User: The target is a YwgA family protein from Bacillota.

Target sequence: MYENIYSLLKLMHSVNSICGRKKFQKIVKILQNFGFPFEQRFVFHLYGPYSQELQNDIDMMVEAGLLKENFDGAYTYEINREKAEEVIDYLEKNKMVSTVFPEKSDLIRELNEQEPSFLELVSTIIYLSEMGYEREKIREKIRELKSHLFDRYDDAINFIEELERKYKKQP

Starting minibinder: MKLPGKNATTPAERKAVEFLNKYAILKRFRAEGLTPEEAYRQYRRYRKQRGLADVTREQFARLMR

Co-folded model of the target and the binder:
């Protein structure tokens, strides 16, 4: 029941703030691929992976004062750490979640340091790979559908491979 | 396991419970496919039964998008 909201609280508690609605979406999608316990369902938009379920969860956190949403040319989200800790502690004390949130704050920080457009590219590559598309087909799709981002395609591939080396467990 | 809110004793625990109860009921309404108007009416009955603070129609509509 509460695993997704718990995971969002833990994420925001570790990073403190995220600048951009699209960035928030892409970070969660990438973390999901890296084994973080997010169960929001993502669908493929023309402009990359998107989850309405995630947006609903974010909006509820803003309404409750767990997140402060500010608009200054772009949306920003800042955690209320004290309120977040109160909800996290209640969930843990009463054993309302069984999920373990990975202790990979460096991965979260590396993602949060990136520009939203770069994370759009990265998350799109990851999403298409999860759907079973071969690397060359993904390259073609990016060239056609996201031509304004295509010049960073090789950088995105390298970034994904380095993250996988650092943060994914090997057999 | 006790239901949320039955043994919340501090203001912090009560606030956490209010959020968690609102979260759970809204997820259920979306899963049931209720119309916005029916969902709002059921939410208002639910929160009254639980002794929770009200929410405006506008706040509710934003949460149920």
């Amino acid at each position: 029941m509460y695993e997704n909201i718990y995971s969002l609280l833990k994420l925001m508690h570790s990073v403190n703030s995220i600048c951009g609605r699209k960035k928030f979406q892409k970070i969660v999608k990438i973390l999901q691929n890296f084994g973080f316990p997010f169960e929001q369902r993502f669908v493929f938009h023309l402009y990359g992976p998107y989850s309405q379920e995630l947006q609903n969860d974010i909006d509820m956190m803003v309404e409750a004062g767990l997140l402060k949403e500010n608009f200054d040319g772009a949306y920003t989200y800042e955690i209320n750490r004290e309120k977040a800790e109160e909800v996290i502690d209640y969930l843990e004390k009463n054993k309302m979640v069984s999920t373990v949130f990975p202790e990979k704050s460096d991965l979260i920080r590396e993602l949060n340091e990136q520009e939203p457009s770069f994370l759009e590219l990265v998350s799109t590559i990851i999403y298409l790979s999860e759907m079973g598309y071969e690397r060359e087909k993904i390259r073609e799709k990016i060239r056609e559908l996201k031509s304004h981002l295509f010049d960073r395609y090789d950088d995105a591939i390298n970034f994904i491979e380095e993250l996988e080396r650092k943060y994914k467990k090997q057999p | 396991m006790k239901l949320p809110g039955k043994n919340a004793t501090t203001p912090a625990e009560r606030k956490a419970v209010e959020f968690l109860n609102k979260y759970a009921i809204l997820k259920r309404f979306r899963a049931e496919g209720l119309t916005p108007e029916e969902a709002y009416r059921q939410y208002r009955r639910y929160r009254k039964q639980r002794g929770l603070a009200d929410v405006t129609r506008e706040q509710f509509a934003r949460l149920m998008r």

Reply: All structures and binding effects here are computed, not measured, and reflect how a structure prediction model judges the interface.

User: What does P4L/E13D do in the first step?

Reply: It is predicted to be neutral, so the starting design remains the incumbent. Leu4, in a binder loop, meets target Met96 just as Pro4 does. Asp13, in helix 1, still rests against target Tyr90 and adds a salt bridge to target Lys93. Meanwhile, binder Phe19 loses target Met61 and binder Lys22 loses target Met60, which may offset the new bridge.

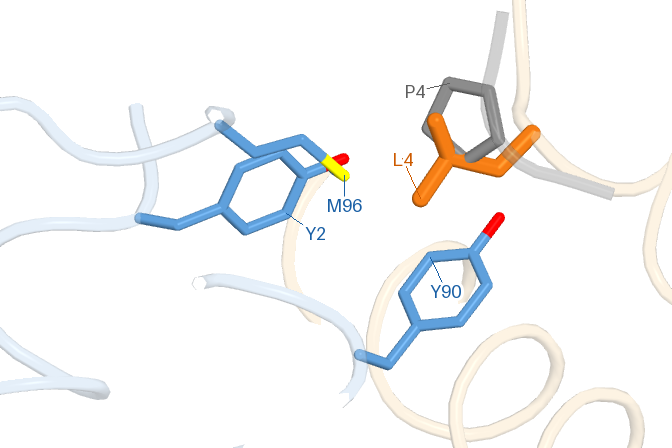
P4L near target Tyr2, Tyr90 and Met96, with the old side chain gray, the new one orange and target residues blue. The close-ups each come from a single predicted structure, whose polar contacts are dashed; some don't hold up in repeat predictions, and the text doesn't count them.

User: What about V17A/L20M/Q59E?

Reply: Predicted affinity falls sharply, and the model cannot place the binder reliably. In the incumbent, helix 1 presses Val17 against target Tyr90 and nestles Leu20 among target Tyr2, Val87, Tyr90 and Leu91, while Gln59 in helix 3 makes no lasting contact. A smaller alanine and a more flexible methionine could both loosen this hydrophobic fit.

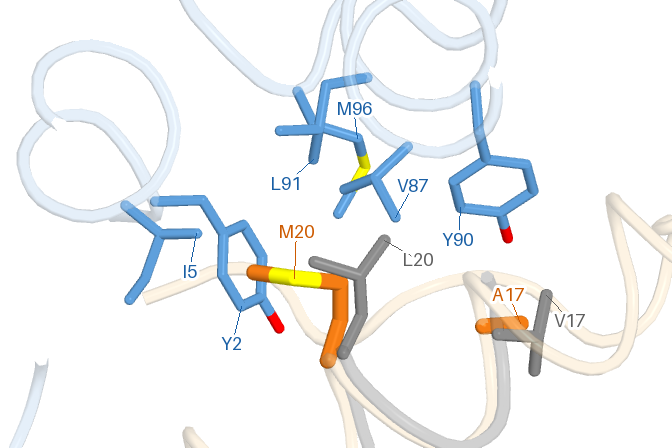
L20M and V17A with target Tyr2, Ile5, Val87, Tyr90, Leu91 and Met96.

User: How does M1I/G5E/L20I fare?

Reply: It is predicted to weaken binding greatly, leaving the binder's position uncertain. Binder Met1 normally has no stable contact and Gly5 only grazes target Tyr90, so Leu20 is the main suspect. Isoleucine is just as hydrophobic but branches closer to the backbone, which may not suit the site.

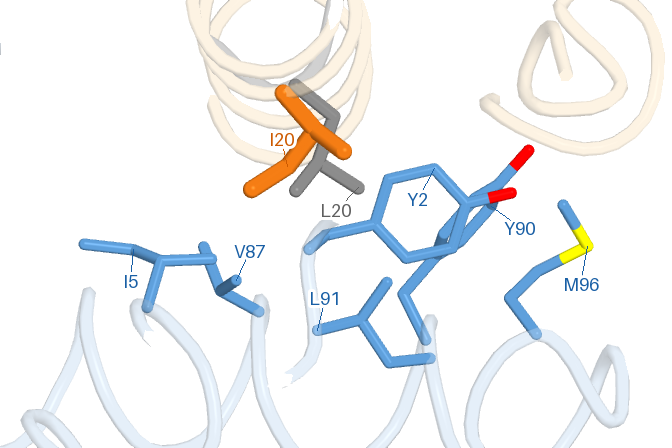
L20I with target Tyr2, Ile5, Val87, Tyr90, Leu91 and Met96.

User: And M1I/G5P/L20N?

Reply: This is a large predicted loss, with no trustworthy binding arrangement. Asparagine resembles leucine in outline, but its amide would be costly to bury beside target Val87 and Leu91. Proline could also reshape the binder's opening loop.

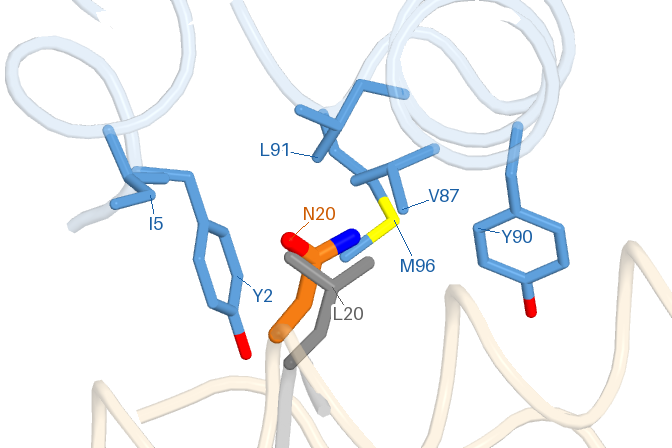
L20N laid onto the incumbent's pose, with target Tyr2, Ile5, Val87, Tyr90, Leu91 and Met96.

User: What happens with A12E/F19M/R65E?

Reply: Predicted binding drops steeply, and no dependable complex emerges. Binder Phe19, in helix 1, normally spreads its ring across target Ile5, Met60, Met61, Ala64 and Leu66, a surface methionine may cover less well. Replacing Ala12 with glutamate also puts a negative charge beside target Glu86, inviting repulsion. Arg65, at the binder's end, only brushes target Gln52 and Asn56.

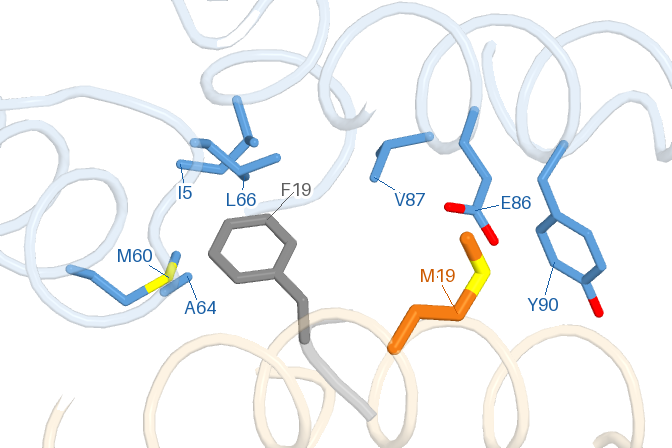
F19M with target Ile5, Met60, Ala64, Leu66, Glu86, Val87 and Tyr90.

User: What comes of F19H/L20H/R65Y?

Reply: The combination is predicted to be strongly deleterious, and the model is unsure where the binder sits. Phe19 and Leu20, the binder's central hydrophobic pair, both become histidine. Its polar ring nitrogens probably find few partners on this greasy surface, though the effect of Tyr65 cannot be separated out.

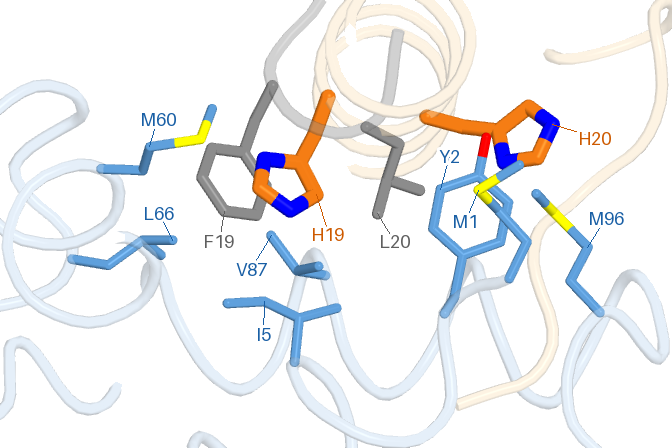
F19H and L20H laid onto the incumbent's pose, with target Met1, Tyr2, Ile5, Met60, Leu66, Val87 and Met96.

User: What is the result for A12Q/A16R/L63I?

Reply: It is predicted to diminish binding severely, with no reliable placement. Binder Ala12 lies against target Glu86, Ala16 against target Val87 and Tyr90, and Leu63, from helix 3, against target Met60 and Glu63. The small alanines probably let helix 1 approach closely, so a long, charged arginine at 16 is a plausible obstacle, although either other mutation could contribute.

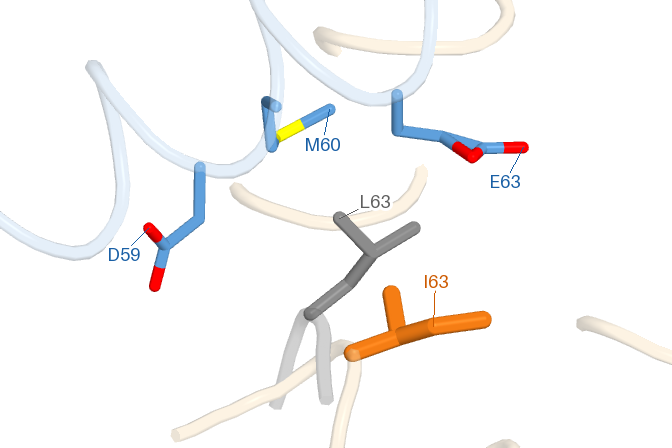
L63I laid onto the incumbent's pose, with target Asp59, Met60 and Glu63.

User: How about E13A/F19Q/L63F?

Reply: Predicted affinity plunges, and the docking is again uncertain. Glutamine swaps the ring of binder Phe19 for a polar amide, a likely mismatch for the hydrophobic patch around target Ile5 and Leu66. Ala13 also offers less surface to target Tyr90, and Phe63 adds bulk near target Met60.

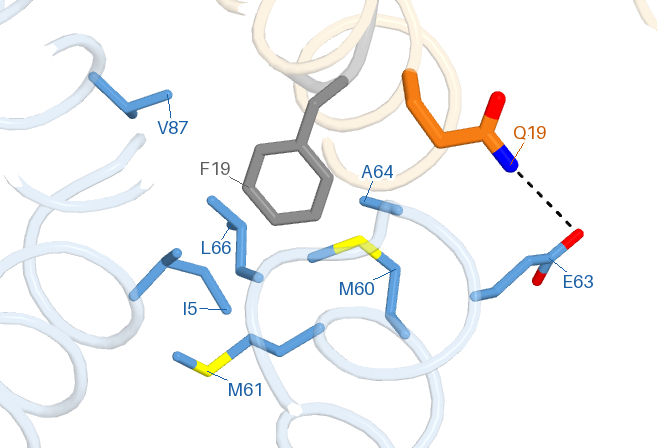
F19Q with target Ile5, Met60, Met61, Glu63, Ala64, Leu66 and Val87.

User: What does K15R/R50N/G51I do?

Reply: It is predicted to strengthen binding and becomes the incumbent. Binder Lys15, in helix 1, has no consistent partner, whereas Arg15 forms a salt bridge with target Glu86. Arginine's longer reach and broad charged tip may make that pairing easier. Loop positions 50 and 51 make no regular target contact before or after, but could help indirectly, so the credit stays with all three mutations.

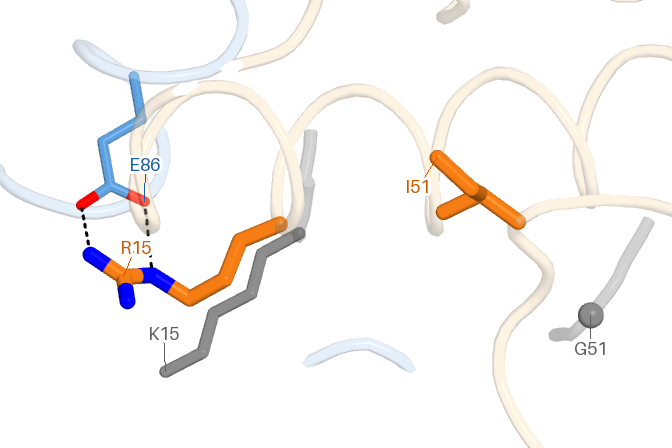
K15R and G51I, with target Glu86.

User: And E13D/A39G/V55I?

Reply: This is a predicted gain, and it is carried forward as the incumbent. The contacts do not explain it. Binder Glu13 already touches target Tyr90 and pairs with target Lys93 in the previous incumbent, and Asp13 does the same. Position 39, in helix 2, remains unengaged, while loop residue 55 skims target Glu63 as either valine or isoleucine.

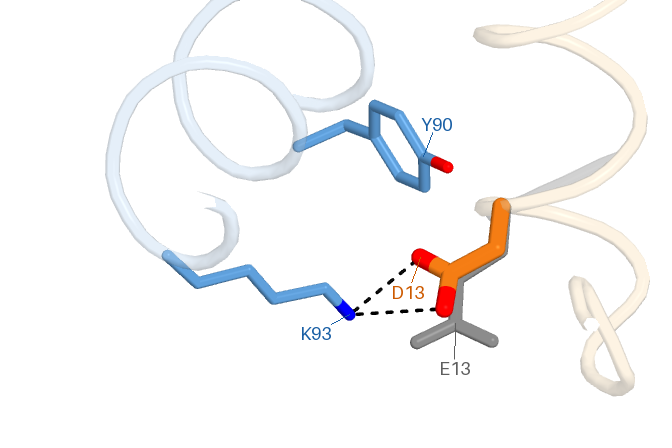
E13D with target Tyr90 and Lys93.

User: What follows from A12T/R15K/Y23L?

Reply: Binding is predicted to weaken drastically, and the model finds no convincing complex. Binder Tyr23, in helix 1, lies against target Tyr2, Ile5 and Met60 and hydrogen-bonds to target Asp57. Leucine has neither the ring nor the hydroxyl for this double role. Reverting to Lys15 also risks the bridge to target Glu86, and Thr12 may crowd that same residue.

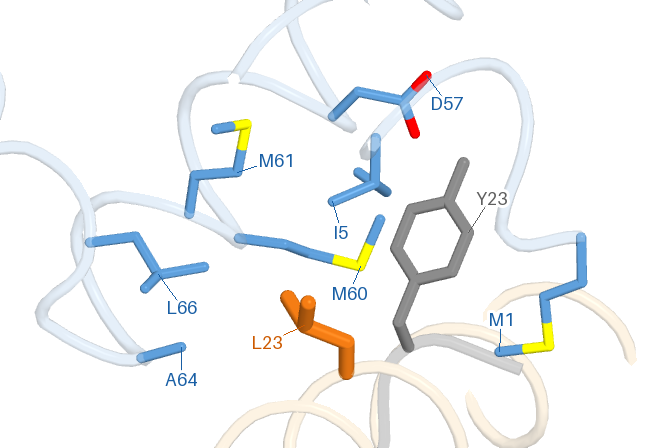
Y23L with target Met1, Ile5, Asp57, Met60, Met61, Ala64 and Leu66.

User: What about A12G/L20G/A24L?

Reply: The predicted loss is large. Binder Gly20 gives up leucine's hydrophobic contacts, retaining only a faint touch on target Tyr2, and Gly12 hardly reaches target Glu86. Leu24 meets target Met1 and Tyr2 as Ala24 does, but binder Tyr23 loses its hydrogen bond to target Asp57. The vacated space probably matters, and the glycines may also destabilize helix 1.

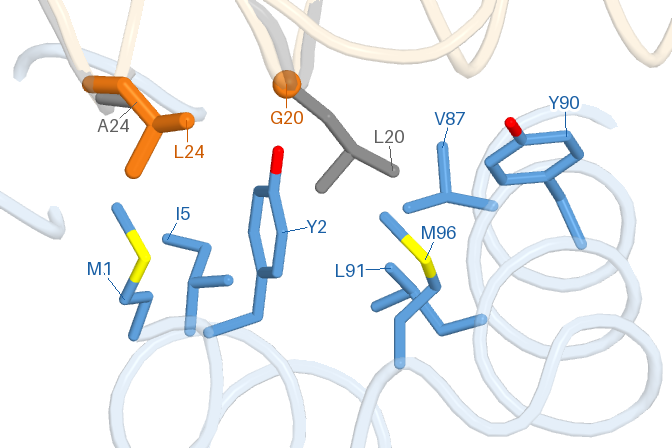
L20G and A24L with target Met1, Tyr2, Ile5, Val87, Tyr90, Leu91 and Met96.

User: How does R15M/F19M compare?

Reply: Predicted affinity falls. Binder Met15 lies along target Lys83, Glu86 and Val87 but cannot form arginine's salt bridge. Met19 keeps target Met60, Leu66 and Val87 while losing Ile5 and Ala64, and binder Leu26 slips off target Met60. The decline is milder than with A12E/F19M/R65E, suggesting that the accompanying mutations mattered there, though the incumbent also differed.

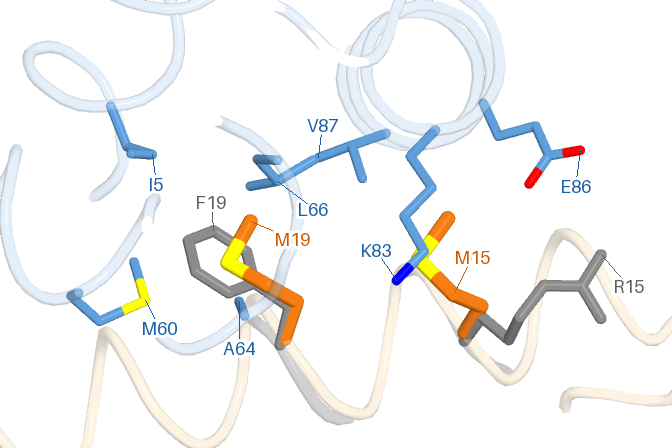
F19M and R15M with target Ile5, Met60, Ala64, Leu66, Lys83, Glu86 and Val87.

User: What happens with P4L/L20Y?

Reply: The pair is predicted to diminish binding substantially. Binder Tyr20 touches and hydrogen-bonds to target Tyr2 but abandons Val87, Tyr90 and Leu91. Binder Tyr23 loses target Tyr2, and Ala24 loses both target Met1 and Tyr2. New contacts, from binder Leu4 to target Tyr90 and a salt bridge from binder Lys27 to target Glu53, do not compensate. Since P4L was part of a neutral step, the likelier cause is a tyrosine that fits poorly in leucine's place.

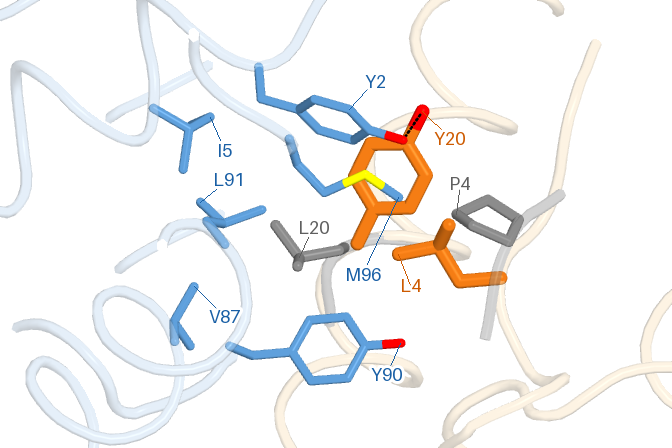
L20Y and P4L with target Tyr2, Ile5, Val87, Tyr90, Leu91 and Met96.

User: And I25L/Q49N?

Reply: It is predicted to boost binding and takes over as the incumbent. Neither position 25 in helix 1 nor position 49 in helix 2 engages the target consistently, before or after, so contacts offer no explanation. Leucine generally suits helices better than isoleucine, which might steady the binder, but that is conjecture.

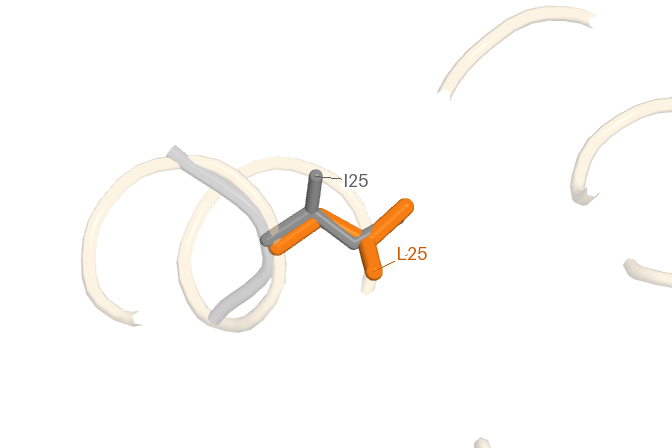
I25L, with no target residue near enough to be drawn.

User: What does F19Y/L20F/L26I do?

Reply: It is predicted to be highly deleterious, so the incumbent stands. Binder Tyr19 keeps most of phenylalanine's neighbors but loses target Met60. Phe20 trades target Val87 for Met96, while Ile26 holds target Met60 as leucine does. The binder's Met1 gains a contact with the target's Met1, and binder Arg30 leaves target Asn56. Much of the interface survives, so the contacts explain the drop only partly, but two enlarged side chains may seat helix 1 less well.

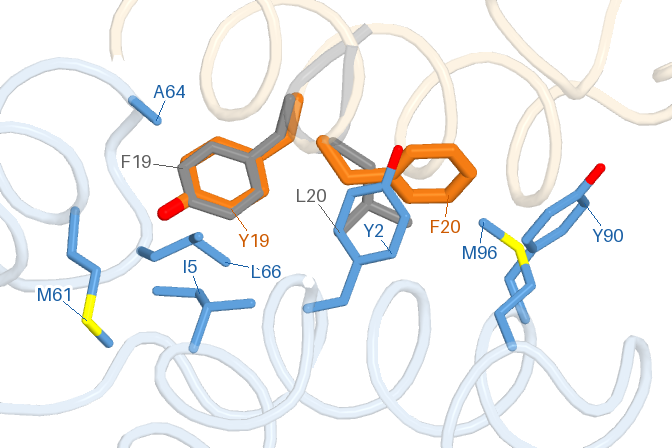
F19Y and L20F with target Tyr2, Ile5, Met61, Ala64, Leu66, Tyr90 and Met96.

User: Which design comes out best overall?

Reply: The one carrying E13D/K15R/I25L/A39G/Q49N/R50N/G51I/V55I. Its interface is modelled with confidence, and it is predicted to bind far more strongly than the starting design.

Final sequence: MKLPGKNATTPADRRAVEFLNKYALLKRFRAEGLTPEEGYRQYRRYRKNNILADITREQFARLMR

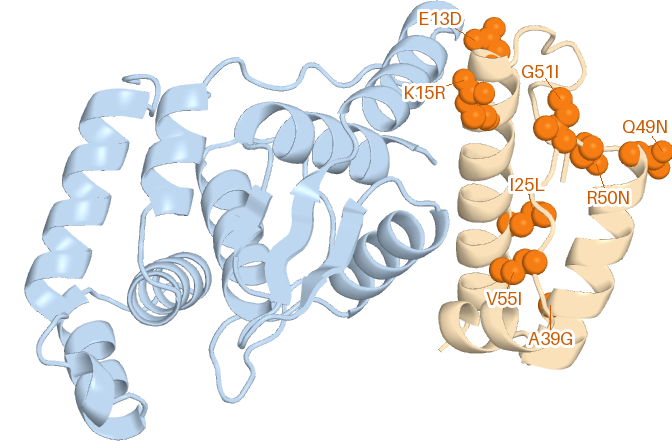
The final complex, with the target pale blue, the binder pale orange and side chains that differ from the start as orange spheres.

User: What does this target want from a binder?

Reply: The predictions favor a helix with a closely fitted hydrophobic face. Binder Phe19 covers target Ile5, Met60, Met61, Ala64, Leu66 and Val87, while Leu20 fits among target Tyr2, Val87, Tyr90 and Leu91. Tyr23 adds a ring and a hydrogen bond to target Asp57. Around them, the favored design keeps small alanines at 12, 16 and 24, Val17 against target Tyr90, and Leu26 and Leu63 against target Met60.

Complementary charges line the rim, pairing binder Asp13 with target Lys93, Arg15 with target Glu86, Lys22 with target Glu63 and Arg65 with target Asp59.

The predictions disfavor polar, smaller, larger or differently shaped replacements at 19 and 20, loss of the tyrosine at 23, and bulk or glycine in place of the small contact residues. Because every step combines mutations, these preferences are inferences, best supported at 19 and 20. The predicted gains all leave the central hydrophobic residues intact and vary the rim or positions outside the interface.